A glutamate on a strand of this bacterial ferredoxin is the most distinctive residue of the site, with polar side chains from the antibody Fv gathered around it. Beside it run a cysteine-bearing loop and short helices that mix acidic and nonpolar residues.

Target sequence: MALKIIEECISCGACEPECPNGAISEAEDIYVIDPGHCTECYGFYTTQQCADVCPVEACVKDDKYPETAAELKEKFLSLYPDGHLENTDKWKPPTL

Starting Fv: VH: QVQLVQSGAEVKKPGSSVKVSCKASGGSFDKYLMHWVRQAPGQGLEYLGYIILYKGITNYNEKFKGRVTITADKSTSTAYMELSSLRSEDTAVYYCARLYGKKKYGERDYWGQGTMVTVSS VL: DVVMTQSPLSLPVTLGQPASISCRSSQSLLSGNRVSSLYWFQQRPGQSPRRLIYKLSNRTSGVPDRFSGSGSGTDFTLKISRVEAEDVGVYYCMQKVGGLATFGQGTKLEIK

Predicted starting complex, target first:
């Protein structure tokens, strides 16, 4: 579970440098998010940086039910065993 | 059809600033990025940075951070690139461009005609 | 920083003959099963640049099929199957991994 990029994407690439997990890359048709590396910006920022910068609002939630903060904390620690969690007290899940 | 029209040539002294305009017509202005690229005489292309037109968010080539400022005015469909503390090596043609689009349509890029900026004492 | 290195820097070609331009990146442009973020531009004398190839091998609308792009990882090639007089100009490879672009130094194609 993660954010995803939908077909409205114009392949501009602006979201790629904003991802703290390096989860975004260019694909054949549009940009894509690796769901295994996306924490929805939990542990880094209060909101989803890719969604904030997208000029066509193509970065959206991947499912009906967002991952809980607890699940995202486990994911973060799995990806970054020595990492320091930031901004978790004000983190907001992606909206639909 | 999209067109990008830039401001005219400028002659500047070292230490001054230049601000180049790029007016877009024929299409949605704010759903794209505007890129800035320069080319010194007889030299290759050098990337300066972009602005996300709808959001006003910028990203700059590290070489030019602190000297380059890219802005946009939605009301006039115009992007601007300002370069400060000019030196002789900043003499170049400056281009604005929309570089990317969907693969599905093979969407073409659009470039301004270029603006010659000459920095000389 | 990703450095893009082109060879040759000058390419004289006889009309009707093939031409090949090499571009190398200092790091891989491929991530997972994704496409390489490699682009080719043409600048004819006295004109603004224009994109020939996007995402490694895709021709921009209106670009003749005598132009083709290929490669993988760090090594990329632009081929012109039969050079025509209008192909005179400078060719640039470009990468955009990480959002900001980096150009190669250019290859000047001339008719000999």
């Amino acid at each position: 579970m993660a954010l995803k990029i939908i077909e409205e994407c114009i392949s501009c690439g602006a979201c790629e440098p904003e991802c703290p997990n390096g989860a975004i890359s260019e694909a054949e048709d549009i940009y894509v998010i690796d769901p295994g590396h996306c924490t929805e910006c939990y542990g880094f920022y209060t909101t989803q940086q890719c969604a904030d910068v997208c000029p066509v609002e193509a970065c959206v939630k991947d499912d009906k039910y967002p991952e809980t903060a607890a699940e995202l904390k486990e994911k973060f620690l799995s990806l970054y065993p020595d990492g320091h969690l930031e901004n978790t007290d004000k983190w907001k899940p992606p909206t639909l | 059809q999209v067109q990008l029209v830039q401001s005219g040539a400028e002659v500047k002294k070292p230490g001054s600033s230049v601000k180049v305009s790029c007016k877009a017509s024929g299409g949605s202005f704010d759903k794209y990025l505007m890129h800035w690229v320069r080319q010194a005489p007889g030299q290759g292309l050098e990337y300066l940075g972009y602005i996300i037109l709808y959001k006003g968010i910028t990203n700059y080539n590290e070489k030019f951070k602190g000297r380059v400022t890219i802005t946009a005015d939605k009301s006039t469909s115009t992007a601007y690139m300002e370069l400060s503390s000019l030196r002789s090596e900043d003499t170049a043609v400056y281009y604005c461009a929309r570089l990317y689009g969907k693969k599905k349509y093979g969407e073409r890029d659009y470039w301004g005609q270029g603006t010659m900026v000459t920095v000389s004492s | 920083d990703v450095v893009m290195t082109q060879s040759p820097l000058s390419l004289p070609v006889t009309l009707g003959q093939p031409a090949s331009i090499s571009c190398r990146s200092s790091q891989s442009l491929l991530s997972g099963n994704r496409v390489s973020s490699l682009y080719w531009f043409q600048q004819r004398p006295g004109q603004s640049p224009r994109r020939l190839i996007y995402k490694l091998s895709n021709r921009t609308s209106g670009v003749p099929d005598r132009f083709s792009g290929s490669g993988s990882g760090t090594d990329f090639t632009l081929k012109i199957s039969r050079v025509e007089a209008e192909d005179v100009g400078v060719y640039y490879c470009m990468q955009k991994v990480g959002g900001l672009a980096t150009f190669g130094q250019g290859t000047k194609l001339e008719i000999k």

All structures and binding effects here are computed, and none is measured. Numbering is sequential along each chain. Antibody residues are marked VH or VL, and unmarked residues belong to the ferredoxin, so that glutamate is Glu26. Each round builds on, and is compared with, the best design so far, called the reference.

Round 1 makes the change VH L33G in CDR-H1, which scores far below the starting Fv. The leucine rests against Cys12 and Ala14 in the target loop, whereas the glycine variant has no reliable placement. Removing the side chain probably leaves this small nonpolar patch uncovered.

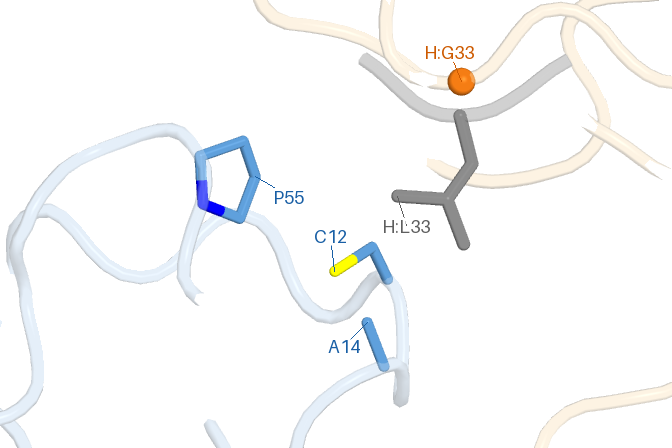
VH L33G is shown with the old side chain in gray, the new residue in orange, and target Cys12, Ala14 and Pro55 in blue. The close-ups each come from a single predicted structure, whose polar contacts are dashed; the text follows the consensus of the predictions, so the two can differ.

Round 2 tries VH L33H, and the calculation strongly disfavors it. The complex is again uncertain. Histidine offers bulk, but its polar ring is plausibly a poor substitute for leucine against Cys12 and Ala14.

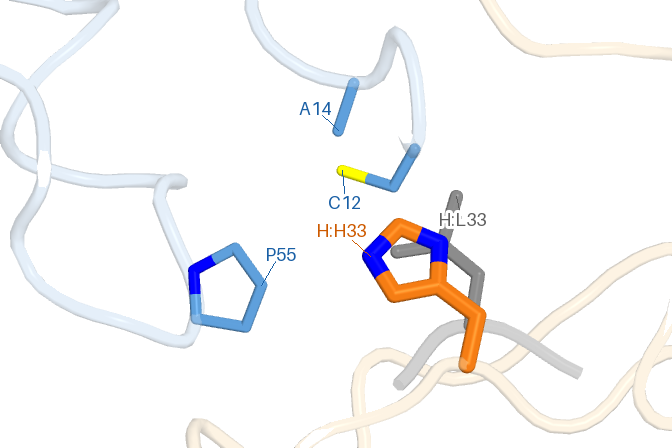
VH L33H appears beside target Cys12, Ala14 and Pro55.

Round 3, VH L33F, scores below the reference, though by less. Phenylalanine keeps Cys12 but loses Ala14, as does VH Tyr50, and gains elsewhere, such as VH Tyr100 against Ile10, do not compensate. The series suggests that both nonpolar character and shape matter here, and leucine stays.

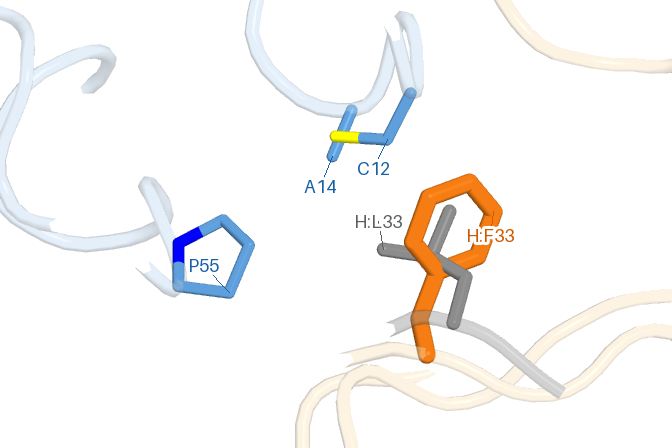
VH L33F is drawn with target Cys12, Ala14 and Pro55.

Round 4 puts VL K96L into CDR-L3 and is heavily disfavored. The lysine forms a salt bridge with Glu26 and hydrogen bonds to Tyr31 and the Ser11 backbone. A leucine side chain can supply none of these, which likely explains why no convincing complex emerges.

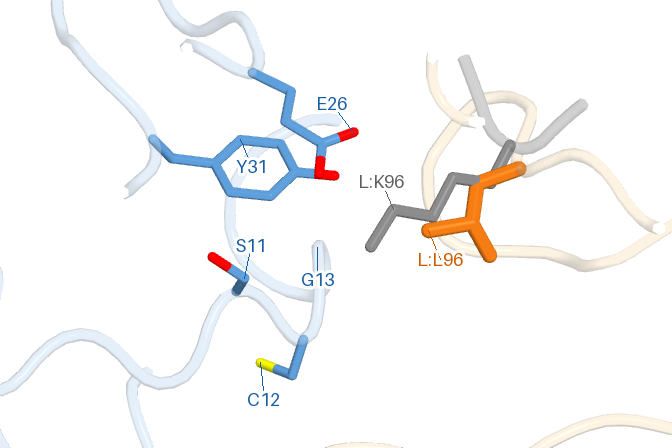
VL K96L is shown among target Ser11, Cys12, Gly13, Glu26 and Tyr31.

Round 5 combines VH I57V, VH G101D and VL G99T, and scores below the reference. Beforehand, VH Ile57 lies against Val53, VH Gly101 grazes Ile10 and Ser11, and VL Gly99 skims Gly13, Glu16 and Pro17. The variant cannot be placed reliably. An added aspartate may suit this acidic target poorly, but the changes cannot be judged separately.

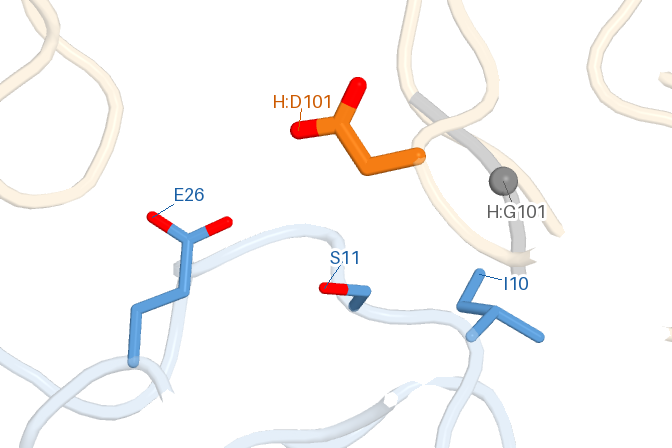
VH G101D appears with target Ile10, Ser11 and Glu26.

Round 6 tests VL G99L alone, which falls far below the reference. Glycine only brushes Gly13, Glu16 and Pro17, yet with leucine the binding geometry becomes uncertain. There may be little room here, or CDR-L3 may need glycine's backbone freedom.

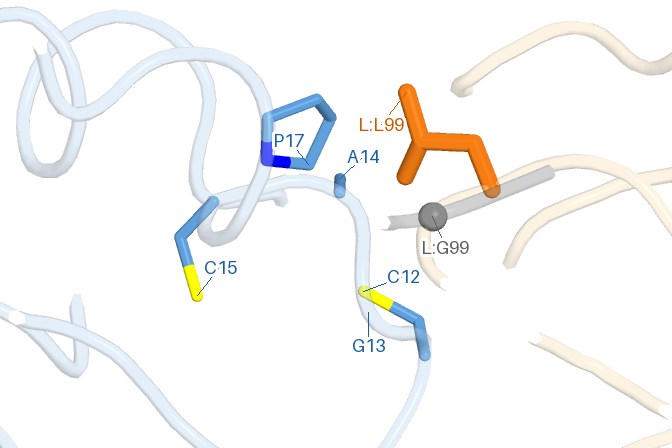
VL G99L is drawn near target Gly13, Ala14 and Pro17.

Round 7, VL Y39R in CDR-L1, scores about level with the reference. A hydrogen bond to Glu26 becomes a salt bridge, but VL Ser37 loses its own bond to Glu26, and other contacts come and go. The gains and losses appear to cancel, so tyrosine is retained.

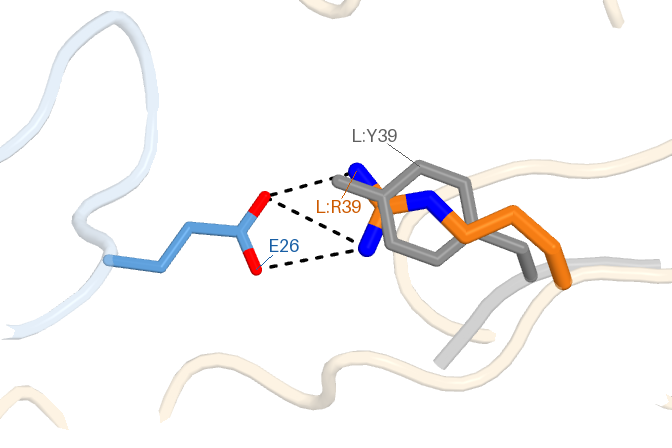
VL Y39R is shown with target Glu26.

Round 8 brings together VH Y50N, VH K55H and VH K103A, a set the calculation strongly disfavors. In the reference, VH Tyr50 covers Ala14, VH Lys55 meets Val53 and the Asp52 backbone, and VH Lys103 pairs with Glu28. No dependable arrangement is found for the variant. Lost positive charge and lost aromatic packing are both plausible causes.

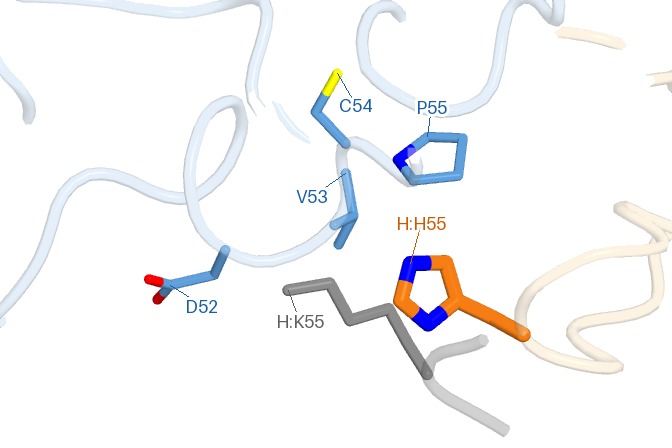
VH K55H appears beside target Asp52, Val53, Cys54 and Pro55.

Round 9 introduces VL S37K in CDR-L1 and scores below the reference. Serine hydrogen bonds to Glu26, while the longer lysine reaches Glu16 for a salt bridge and bonds to Tyr31. VL Ser31 gains contacts, but the bonds from VL Tyr39 to Glu26 and VL Lys55 to Ser11 disappear. The new charge pair seems to come at the expense of the existing network.

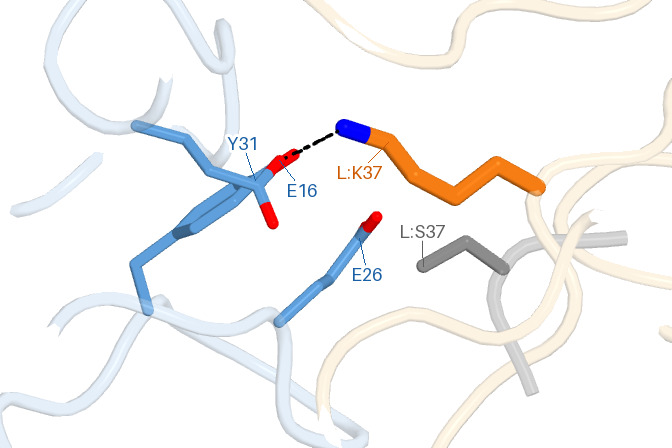
VL S37K is drawn with target Glu16, Glu26 and Tyr31.

Round 10 makes VH I57H in CDR-H2, and the calculation favors it. Histidine keeps isoleucine's contact with Val53 and adds a hydrogen bond to Glu18, on a target helix. A side chain that can both pack and bond appears to suit this boundary between nonpolar and acidic surface. This variant becomes the reference.

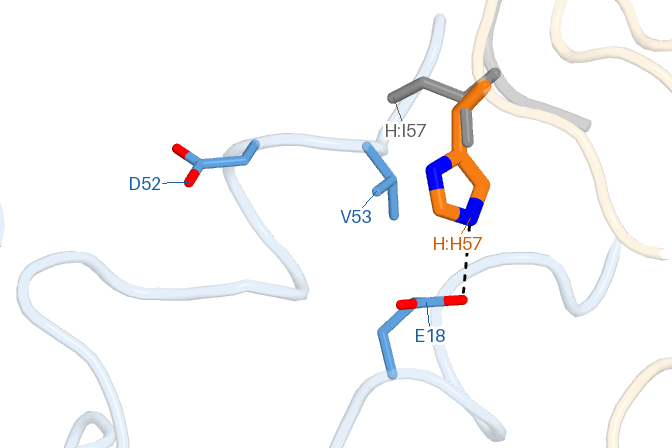
VH I57H is shown beside target Glu18, Asp52 and Val53.

Round 11 applies VH K55Y, VH G101T and VH K103G, and scores far below the new reference. VH Lys55 had engaged Asp52 and Val53, VH Lys103 had met Glu28 and Asp29, and VH Gly101 had just reached Ile10. The resulting model is too uncertain to read. As in round 8, lysines facing acidic surface are removed, but no single change can be blamed.

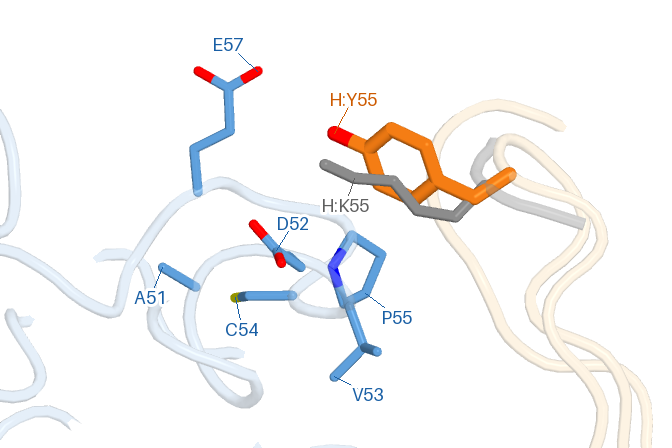
VH K55Y appears near target Asp52, Val53, Pro55 and Glu57.

Round 12, VL R34G in CDR-L1, comes out essentially even. Arginine bonds to Ser25 and lies against Glu26 and Val32, while glycine makes no lasting contact. Neighboring VL Asn33 picks up bonds to Ser25 and the Glu26 backbone, which may cover the loss. The change is not carried forward.

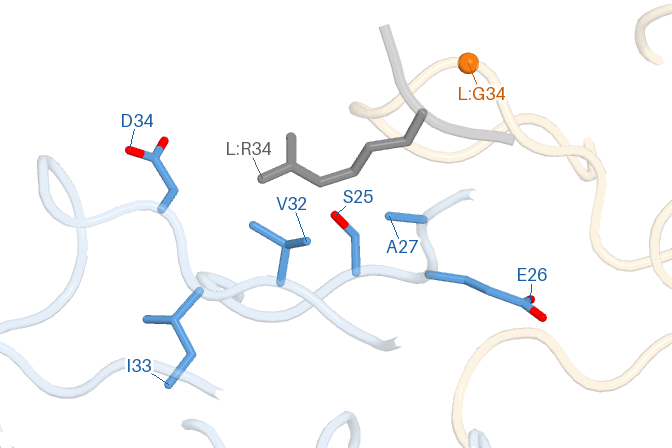
VL R34G is drawn with target Ser25, Glu26, Ala27 and Val32.

Round 13 combines VH I52V, VH H57R and VL G98R, and scores above the reference. VH Arg57 forms a salt bridge with Glu18 while packing against it and Val53. The smaller VH Val52 keeps Pro55 but gives up Ala14 and Val53, and VL Arg98 retains glycine's backbone bond to Glu16. The salt bridge is an attractive explanation, as is the added positive charge overall, though neither is tested alone. All three changes enter the reference.

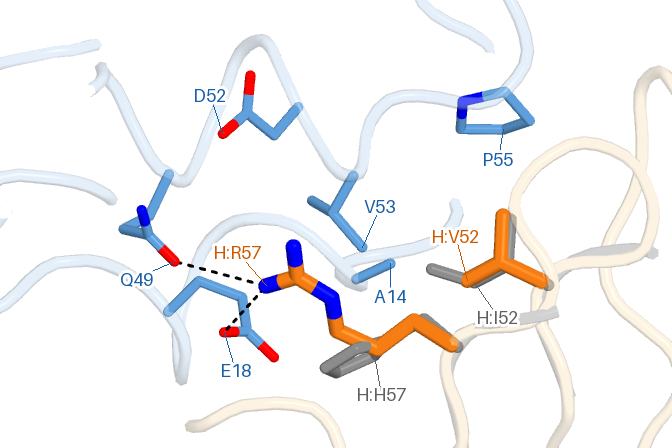
VH H57R and VH I52V are shown with target Ala14, Glu18, Val53 and Pro55.

Round 14 tries VH K55I in CDR-H2, which the calculation disfavors. Isoleucine still touches Val53 but cannot make lysine's hydrogen bond to the Asp52 backbone. VH Val52 also loses Pro55, and CDR-L1 contacts shift. Nonpolar packing alone seems insufficient here, so lysine stays.

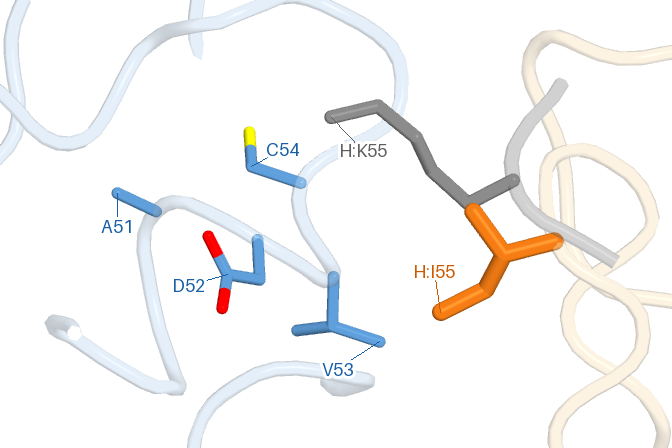
VH K55I appears beside target Ala51, Asp52, Val53 and Cys54.

Round 15 places VH Y32I in CDR-H1 and scores far below the reference. Tyrosine leans on Ile10, whereas isoleucine finds no consistent partner. VH Lys102 also loses Ile10, and VH Tyr54 loses Pro55. The aromatic ring probably provides reach that the shorter, branched side chain lacks.

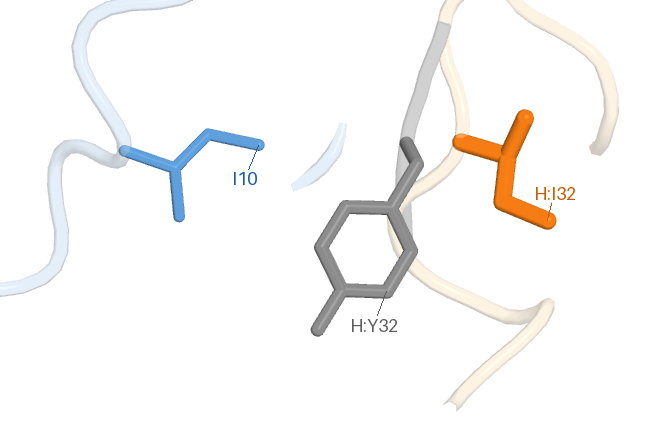
VH Y32I is drawn with target Ile10.

Round 16 makes VH Y54S in CDR-H2 and is favored by the calculation. Tyrosine sits against Pro55, which serine hardly reaches, so the contacts do not explain the improvement. The change is kept.

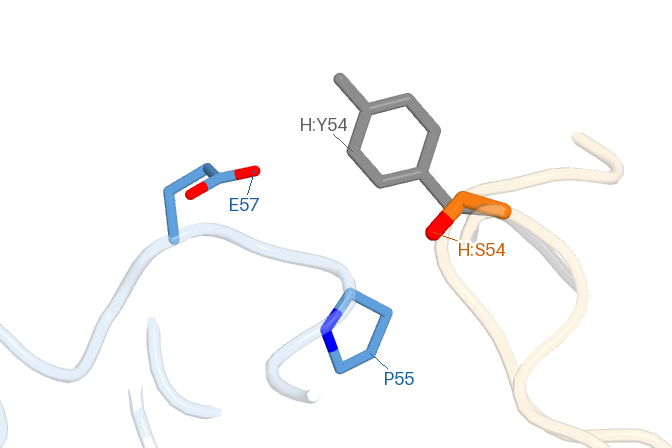
VH Y54S is shown near target Pro55 and Glu57.

That variant is the best overall, carrying VH I52V, VH Y54S, VH I57R (by way of histidine) and VL G98R. It scores far above the start, and its interface is predicted with confidence.

Final Fv: VH: QVQLVQSGAEVKKPGSSVKVSCKASGGSFDKYLMHWVRQAPGQGLEYLGYIVLSKGRTNYNEKFKGRVTITADKSTSTAYMELSSLRSEDTAVYYCARLYGKKKYGERDYWGQGTMVTVSS VL: DVVMTQSPLSLPVTLGQPASISCRSSQSLLSGNRVSSLYWFQQRPGQSPRRLIYKLSNRTSGVPDRFSGSGSGTDFTLKISRVEAEDVGVYYCMQKVRGLATFGQGTKLEIK

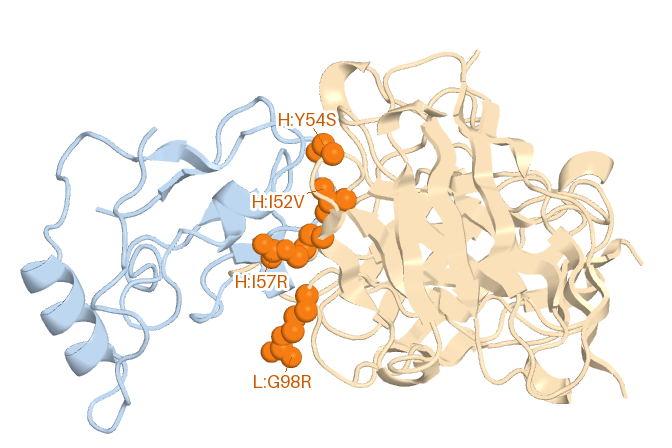
The whole final complex shows the target in pale blue, the Fv in pale orange, and side chains that differ from the start as orange spheres.

Against this ferredoxin, the predictions favor a well-fitted polar network around Glu26. VL Lys55 and VL Lys96 supply salt bridges and also bond to Ser11, while VL Ser37 and VL Tyr39 add hydrogen bonds to the glutamate. More positive charge there does not automatically help: arginine at VL 39 is neutral, and lysine at VL 37 is disfavored.

Over the loop from Ile10 to Ala14, they favor nonpolar side chains of the right shape. VH Tyr32 covers Ile10 and VH Leu33 spans Cys12 and Ala14, flanked by VH Tyr50 and VH Tyr100. Around Val53, the preferred residues are long and basic, able to pack with their stems and pair with acids at their tips. In the final model VH Arg57 reaches Glu18 and VH Lys55 reaches Glu57, while VH Val52 rests against Val53 and Pro55.

Some contacts look dispensable, since serine is preferred to tyrosine at VH 54 and VL Arg34 can go at no evident cost. For predicted binding, the changes to avoid are swapping VL Lys96 or VH Lys55 for a hydrophobic residue, replacing VH Leu33 with glycine or a ring, shortening VH Tyr32 to isoleucine, and putting bulk at VL Gly99.